# Side-chain replacements in a minibinder against a DinB family protein

The site on this actinomycete DinB family protein posed a problem of mixed chemistry. Bulky tryptophans lay among charged side chains and glycine-containing loops, so a binder had to cover nonpolar surfaces while satisfying the polar groups beside them.

Target sequence: MTTPLPDIAPASDERSTLTSFLDFQRSVARRKTEGLDDQQLRTRLAGHPSMMSIGAIIKHLASCETWWARGCFAGQDVGELDEPWRSGWQQAEGDWEWEADADSGEDLRAWFDKAIANANSTYSAVPTLDELSVRAWGAPTPAHVNLRWILVHLIEEYARHLGHLDLLREQIDGNTGD

Starting 76-residue minibinder: MKIRVGLKKEHGSKSVSVEISEEEFKEVFGVESPEDVYKPKKAEEIMKRIYASEWLKENFPELKDEGFDFIAVKEI

The predicted pose of the binder on its target:
């Protein structure tokens, strides 16, 4: 079953435009997992030192969705998050969200879908793009970010990794495109 | 106490495990215990303290000039 690609209206307001581009990126990323078994999701680029696999990228993107919406914008305590995010953050391992080789493809897809739904629930309660995050973020100069910044950053994060997903998917079964 | 500390970034997160006294922990992190690190309203103060600290230089020498998203701490 192929995840449908949402329409992006060419003349919508700012919020609708940003959320439509993000939804498009989310849909493409989800499509890159479809039809693959667990071993294929764990496959890395041949002849390259990168540890990235489709499964790891999907887990990472779900982690980003969870962090920016619930951790950063809503200021939720990481100990109150759902799994695997609560356990992962509490163990304080540096790269835990990139480690997907022990995770089933069913879990990876479910976590991704749920992370997006939770993020959307957070954003839908926000009255304007100018609203600032509860949690200050960053070093050396921690700052609060607004919802506009978060949406643009997530689009950037997806675009970076969609390029990686394209190459990984093509290597696995020759699939190309959105 | 023995703790694992993670400096979290979207790309290139790092972690270390260290022995630290309760007095040094409070001085470096500005909170009473590891669980307090997760309180959202302390994030800015904790980030500033860690970034300015000799502790960061000693434990994460590669990251002193880099940004990070937040700090995770687990007592182990």
């Amino acid at each position: 079953m192929t995840t449908p690609l949402p329409d992006i209206a060419p003349a919508s307001d700012e919020r609708s435009t940003l959320t439509s581009f993000l939804d498009f990126q989310r849909s493409v990323a989800r499509r890159k997992t479809e039809g693959l078994d667990d071993q294929q999701l764990r496959t890395r680029l041949a002849g390259h030192p990168s540890m990235m696999s489709i499964g790891a990228i999907i887990k990472h993107l779900a982690s980003c969705e969870t962090w920016w919406a619930r951790g950063c914008f809503a200021g939720q305590d990481v100990g109150e998050l759902d799994e695997p995010w609560r356990s992962g953050w509490q163990q304080a391992e540096g790269d835990w969200e990139w480690e997907a080789d022990a995770d089933s493809g069913e879990d990876l897809r479910a976590w991704f879908d749920k992370a997006i739904a939770n993020a959307n629930s957070t954003y839908s309660a926000v009255p304007t793009l100018d609203e600032l995050s509860v949690r200050a973020w960053g070093a050396p100069t921690p700052a609060h970010v607004n919802l506009r910044w978060i949406l643009v950053h997530l689009i950037e994060e997806y675009a970076r990794h969609l390029g990686h997903l394209d190459l990984l998917r093509e290597q696995i079964d020759g699939n190309t495109g959105d | 106490m023995k703790i694992r500390v993670g400096l979290k970034k979207e790309h290139g997160s790092k972690s270390v495990s260290v022995e630290i006294s309760e007095e040094e922990f409070k001085e470096v992190f500005g909170v009473e215990s590891p669980e307090d690190v997760y309180k959202p309203k302390k994030a800015e103060e904790i980030m500033k303290r860690i970034y300015a600290s000799e502790w960061l230089k000693e434990n994460f020498p590669e990251l002193k000039d880099e940004g990070f998203d937040f700090i995770a701490v687990k007592e182990i």

All structures, and every gain, loss or neutral effect described here, were computed rather than measured. Each mutant was compared with the parent sequence, meaning the best design up to that point.

## Lys74Phe

Set against the parent sequence, Lys74Phe was predicted to bind much more weakly. On the binder's third strand, lysine had rested against target Gln90 and Gln91. The mutant could not be placed reliably, but a rigid ring may have suited these polar neighbors less than a flexible amine.

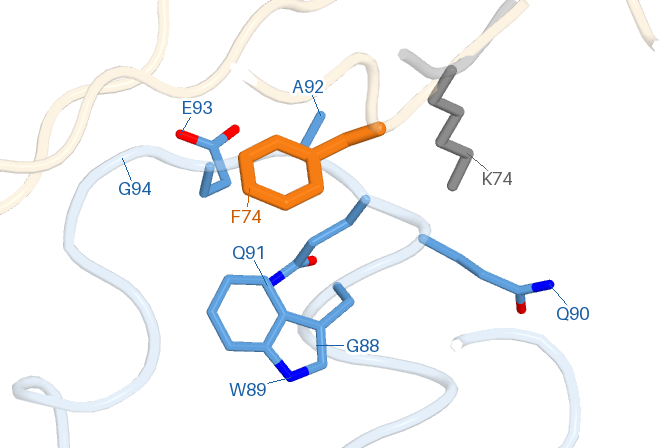
Lys74Phe overlaid on the parent's pose near target Gln90 and Gln91, with the old side chain gray, the new one orange and target residues blue. Here and below, any dashes link polar atoms that lie close in one sampled model; a bond that most other predictions lack is treated as absent in the text.

## Lys74His

For Lys74His, the prediction was a large loss of affinity. No dependable pose emerged to show what replaced the glutamine contacts. Since a polar ring also fared badly, lysine's reach or charge probably mattered.

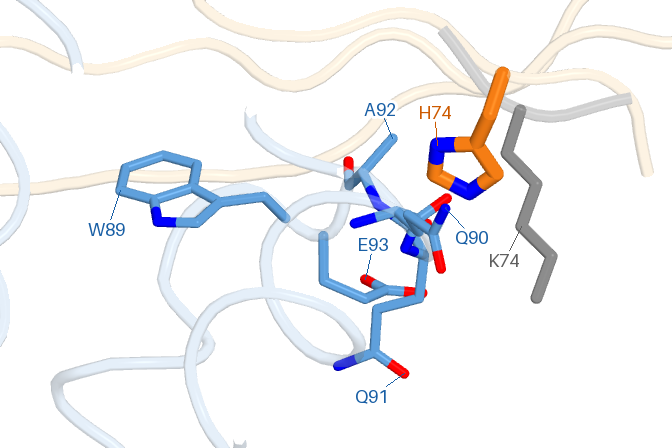
Lys74His overlaid on the parent's pose near target Gln90 and Gln91.

## His11Asn

The computed outcome of His11Asn for target engagement was a loss. This binder loop histidine had hydrogen-bonded to target Glu157 and His161 and leaned on Arg160. The mutant's placement was uncertain, but the shorter asparagine may have fallen short of those partners.

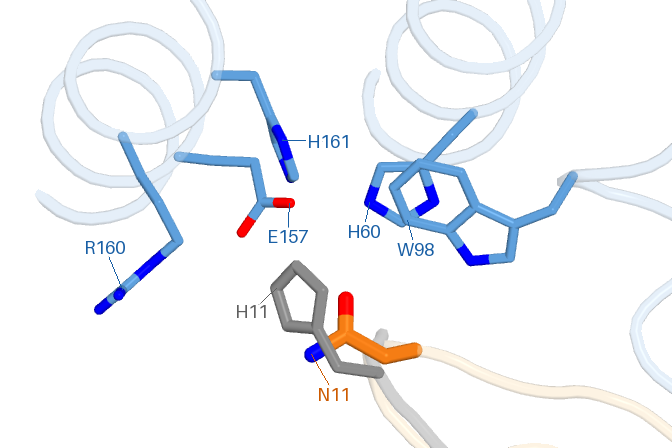
His11Asn with target Glu157, Arg160 and His161.

## Ala72Phe

Compared with the parent sequence, Ala72Phe was expected to bind more weakly. The third-strand alanine had sat against target Ala92. No convincing arrangement was found for phenylalanine, which perhaps crowded a close fit between methyl groups.

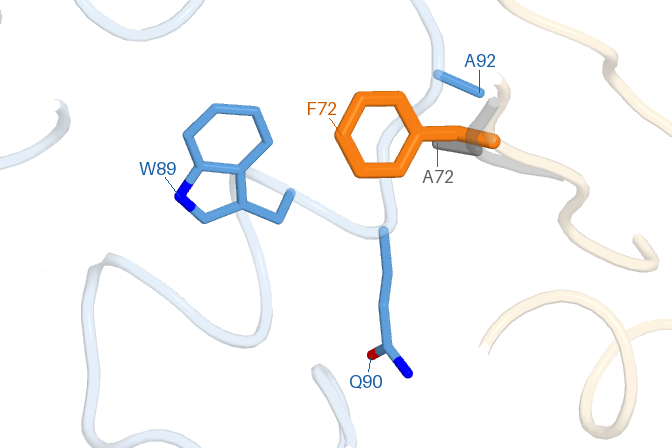
Ala72Phe with target Trp89, Gln90 and Ala92.

## Asp69Glu

Asp69Glu brought a steep predicted drop in affinity. The third-strand aspartate had touched target Trp67 and Trp137, hydrogen-bonding to the latter. Glutamate kept the charge but gave no reliable pose, suggesting that length mattered.

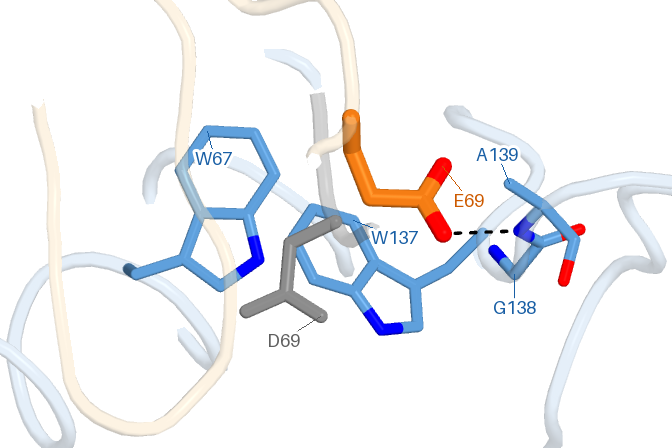
Asp69Glu with target Trp67 and Trp137.

## Val5Ile/Lys8Arg/Ser13Ile

The modelled effect of Val5Ile/Lys8Arg/Ser13Ile on engagement was a large loss. On the binder's first strand, Val5 had grazed target Ala92, while Lys8 lay against target Trp89 and hydrogen-bonded to the Glu93 backbone. The binder's loop residue Ser13 had bonded to the target's Gly94 backbone, which isoleucine's side chain could not do. With the pose unresolved, no single replacement could be blamed.

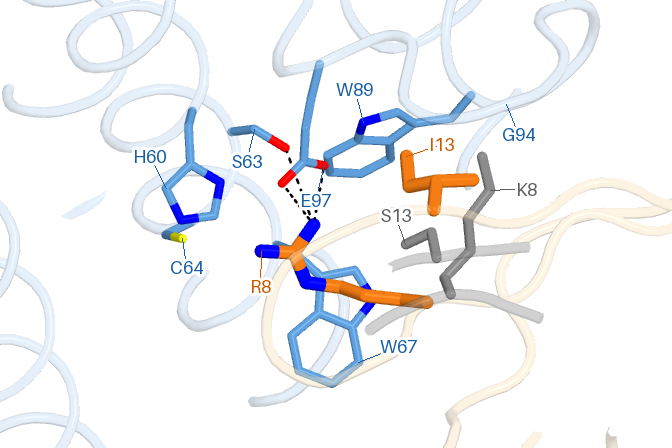
Lys8Arg and Ser13Ile with target Trp89 and Gly94.

## Phe70Ile

The Phe70Ile mutant was predicted to bind less tightly than the parent sequence. The third-strand phenylalanine had nestled against target Trp67 and Trp89. Isoleucine's position remained uncertain, but its branched chain probably matched the tryptophans less well than a flat ring.

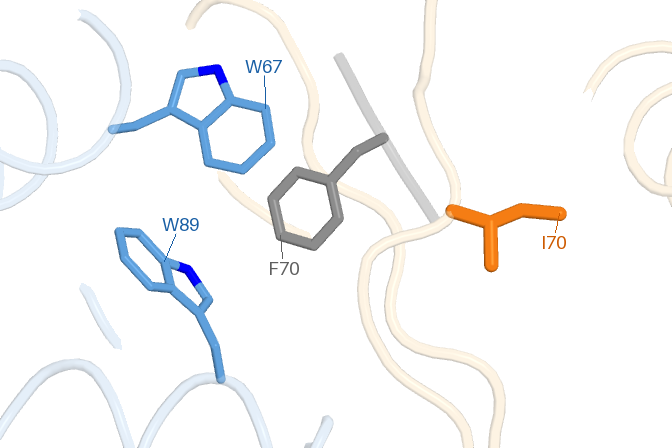
Phe70Ile with target Trp67 and Trp89.

## Val73Arg

For Val73Arg, the computed result was a severe loss of affinity. This third-strand valine had only brushed target Ala92, and the mutant had no trustworthy pose. So faint a contact did not explain the loss.

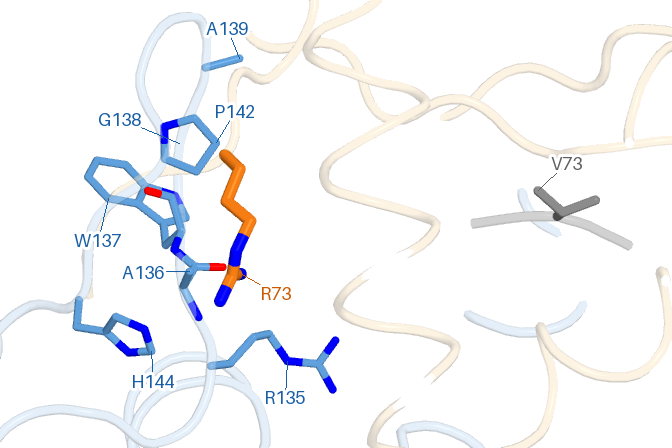
Val73Arg overlaid on the parent's pose, with target Arg135 to Ala139 drawn.

## Asp69His

The predicted outcome of Asp69His for engagement was a large loss. Histidine exchanged the small carboxylate beside target Trp67 and Trp137 for a mostly neutral ring, and no settled complex resulted. As with glutamate, extra size may have been the difficulty.

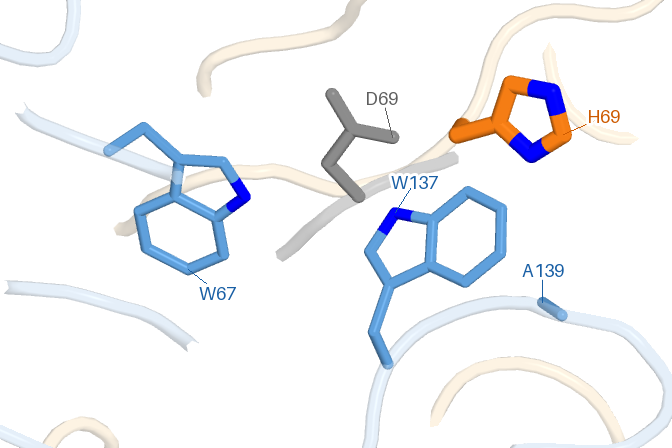
Asp69His overlaid on the parent's pose near target Trp67 and Trp137.

## Pro40Ser

Against the parent sequence, Pro40Ser was predicted to bind much more tightly. Proline, in the binder's third helix, had simply rested on target Gly75 and Arg135. Serine hydrogen-bonded to the target's Gly75 backbone and, through both side chain and backbone, to Asp77. Binder Tyr38 also gained a backbone-to-backbone hydrogen bond with target Val78.

Proline has neither a hydroxyl nor a backbone NH, so supplying donors to this polar stretch plausibly explained the gain. This mutant became the parent sequence.

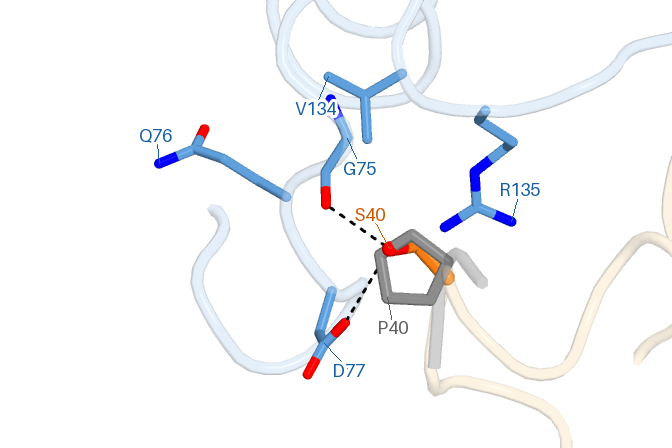
Pro40Ser with target Gly75, Asp77 and Arg135.

## Val18Lys/Ala43Thr/Met47Leu

For Val18Lys/Ala43Thr/Met47Leu, the prediction was a gain of affinity. In the binder's third helix, Thr43 kept alanine's contact with target Arg135 and added a hydrogen bond to it. Methionine at 47 had by now only skimmed target Gly138 and Pro142, whereas leucine settled against both and Trp137. Position 18, on the second strand, made no lasting contact either way.

Elsewhere, binder Tyr38 gained a backbone hydrogen bond to target Arg135. Binder Ser13 lost its bonds to target Gly94 and Asp95, while binder Ser15 picked up Gly94. The new polar contact and snugger nonpolar fit may both have helped, but neither was tested alone. All three replacements entered the parent sequence.

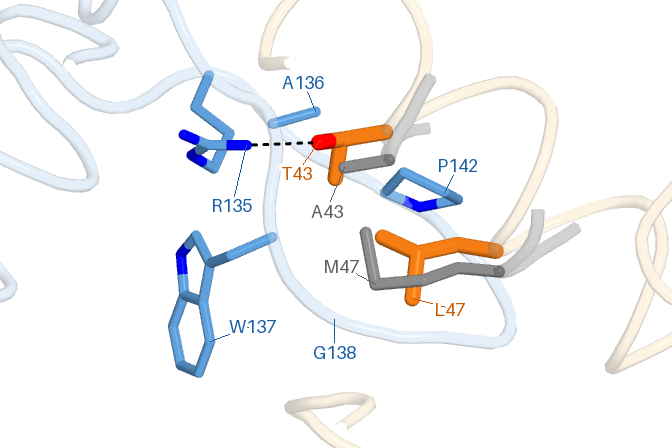
Ala43Thr and Met47Leu with target Arg135, Trp137, Gly138 and Pro142.

## Glu44Gln

The expected effect of Glu44Gln on engagement was a large loss. This third-helix glutamate had lain against target Ala136 and Pro142 and hydrogen-bonded to His144. The similarly sized glutamine yielded no credible pose, hinting that the carboxylate itself mattered.

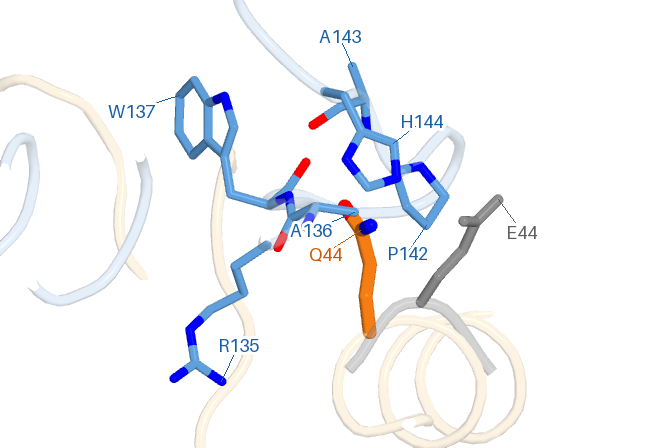
Glu44Gln overlaid on the parent's pose near target Ala136, Pro142 and His144.

## Ala72Phe in the updated parent sequence

Relative to the updated parent sequence, Ala72Phe was predicted to bind far more weakly. Alanine had still adjoined target Ala92, and phenylalanine again left the complex undefined, reinforcing the inference that space was tight.

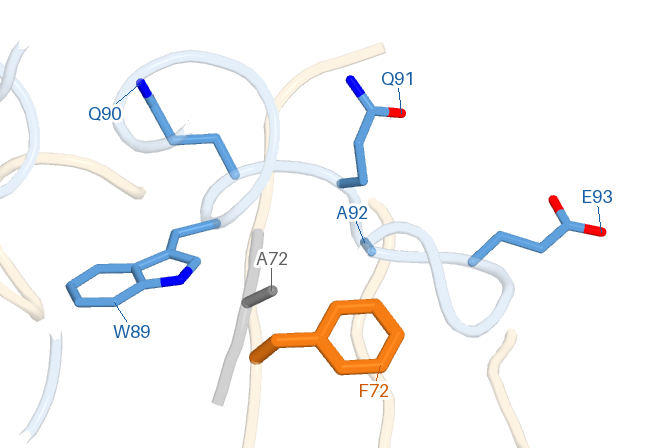
Ala72Phe overlaid on the parent's pose near target Gln91 and Ala92.

## Thr43Gln

Thr43Gln gave a predicted loss of affinity. Like threonine, glutamine touched and hydrogen-bonded to target Arg135. However, binder Tyr38 lost its backbone bond to that arginine, and binder Leu47 left target Trp137. The longer side chain may have displaced these neighbors, outweighing new contacts from binder Ser40 to target Asp77 and binder Phe70 to target Trp89.

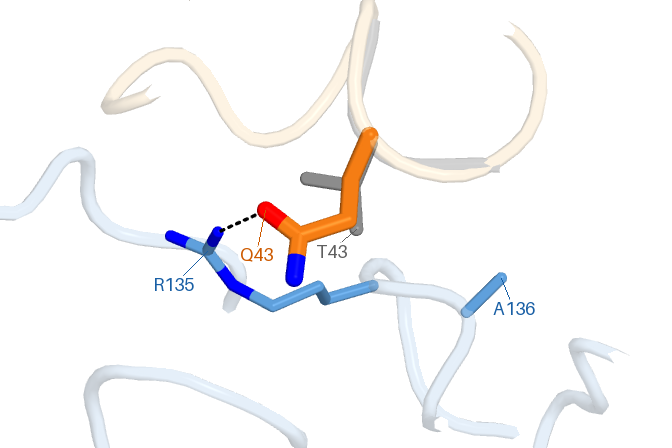
Thr43Gln with target Arg135 and Ala136.

## Asp69Asn

The computed outcome of Asp69Asn for engagement was a loss. In this parent sequence, aspartate simply lay against target Trp137, as did asparagine. The mutant even added contacts with target Asp77 and Trp137 elsewhere, so contacts did not explain the result. Together with glutamate and histidine, it suggested that both shortness and negative charge counted.

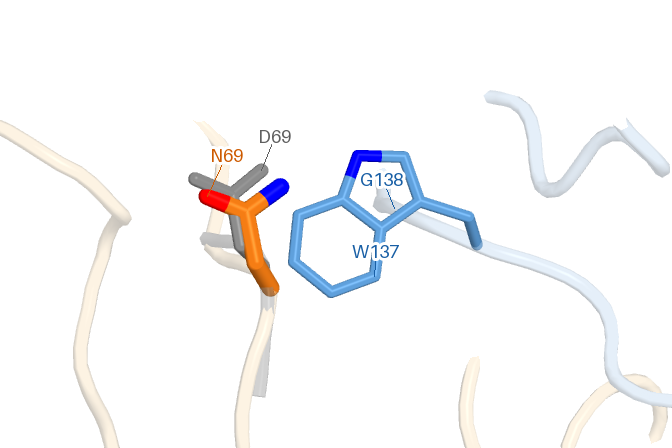
Asp69Asn with target Trp137 and Gly138.

## Phe68Tyr

Beside the parent sequence, Phe68Tyr was modelled as the weaker binder. The loop phenylalanine had pressed against target Ala139, with a hydrogen bond joining their backbones, but tyrosine hardly reached it. Binder Leu47 and Phe70 both lost target Trp137, and Leu47 also lost Gly138, although binder Lys39 and Ser40 gained contact with target Asp77. The added hydroxyl apparently unsettled a largely nonpolar cluster.

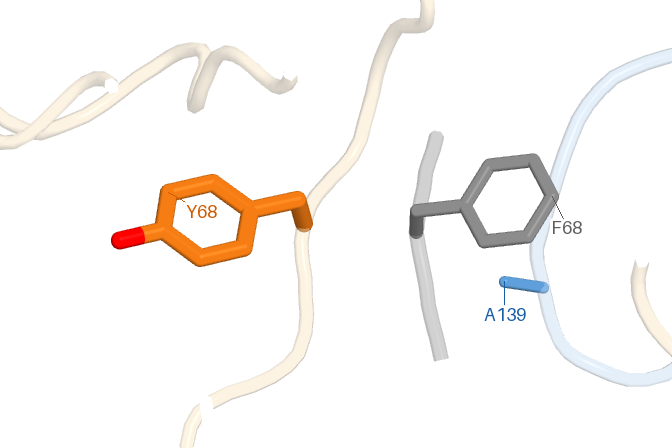
Phe68Tyr with target Ala139.

## Glu10Gln/Ser17Tyr/Ser40Asp

For Glu10Gln/Ser17Tyr/Ser40Asp, the prediction was a large loss of affinity. The binder's loop residue Glu10 had hydrogen-bonded to target Trp68 and His153, close to the like-charged Glu157. Glutamine bonded to His153 and Glu157 and touched Trp137, but gave up Trp68. On the binder's second strand, Tyr17 turned serine's glancing contact with target Ala92 and Glu93 into a firm one and bonded to the Gly94 backbone.

Binder Asp40, however, lost serine's hydrogen bond to target Gly75 and scarcely met that loop, perhaps because a carboxylate cannot donate to a backbone carbonyl. Binder Lys8 traded its bond to target Gln91 for salt bridges with Asp95 and Glu97. Relieving a repulsion and adding salt bridges did not suffice, though the individual effects remained inseparable.

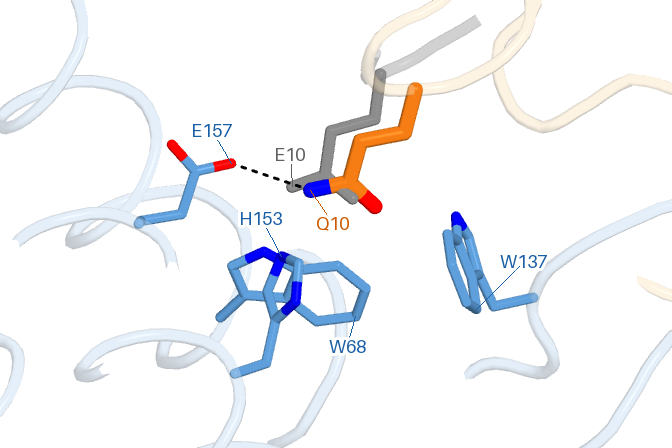
Glu10Gln with target Trp68, Trp137, His153 and Glu157.

## Ser21Lys/Tyr38Phe/Phe68Tyr

The predicted outcome of Ser21Lys/Tyr38Phe/Phe68Tyr for engagement was a large loss. Second-strand Ser21 had made no persistent contact. Tyr38, in the binder's second helix, had touched target Val78 and Gln90 and bonded through its backbone to Arg135. The mutant could not be positioned with confidence. Phe68Tyr had already been unfavorable alone beside target Ala139, but the cost of removing Tyr38's hydroxyl remained unknown.

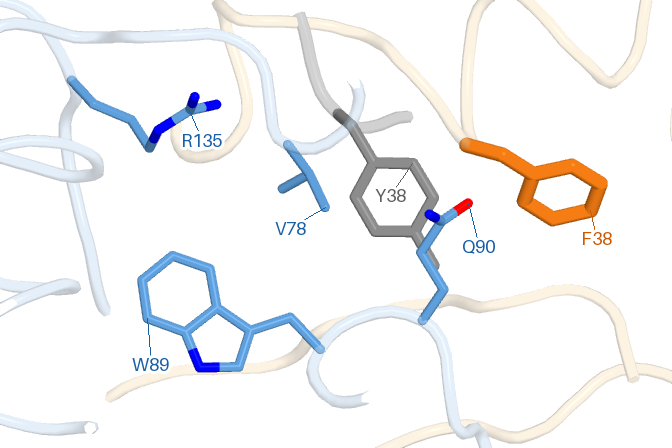
Tyr38Phe overlaid on the parent's pose near target Val78, Gln90 and Arg135.

## The final design and the target's preferences

The best design carried Val18Lys/Pro40Ser/Ala43Thr/Met47Leu. It was predicted to bind far better than the starting design, with a confidently modelled interface.

Final sequence: MKIRVGLKKEHGSKSVSKEISEEEFKEVFGVESPEDVYKSKKTEEILKRIYASEWLKENFPELKDEGFDFIAVKEI

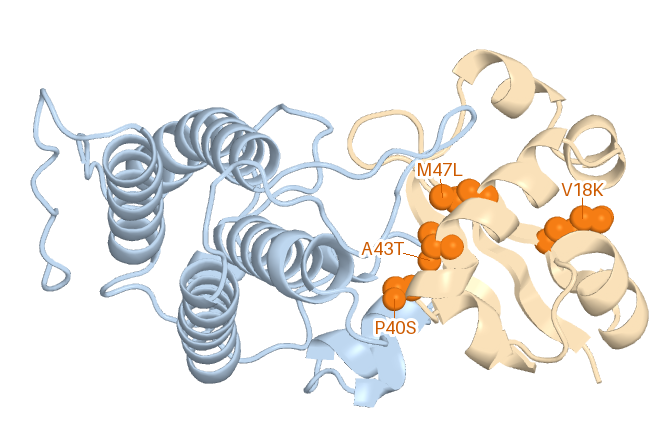
The final complex, with the target pale blue, the binder pale orange and the replaced side chains as orange spheres.

The predictions favored a small hydrogen-bond donor at binder position 40, facing target Gly75, the only gain traced to a single replacement. They also favored compact, polar Thr43 beside target Arg135 and nonpolar Leu47 against Trp137, Gly138 and Pro142, although these arrived together.

Elsewhere, the predictions favored keeping the binder's Phe68 against target Ala139, Phe70 against the tryptophans, and a small residue at 72. The preferred polar groups were specific: His11 for target Glu157, Glu44 for His144, Asp69 beside Trp137 and Lys74 for Gln91. They argued against rings at binder positions 72 and 74, arginine at 73, a longer side chain at 43, an added hydroxyl at 68, and neutralizing the acids at 44 and 69.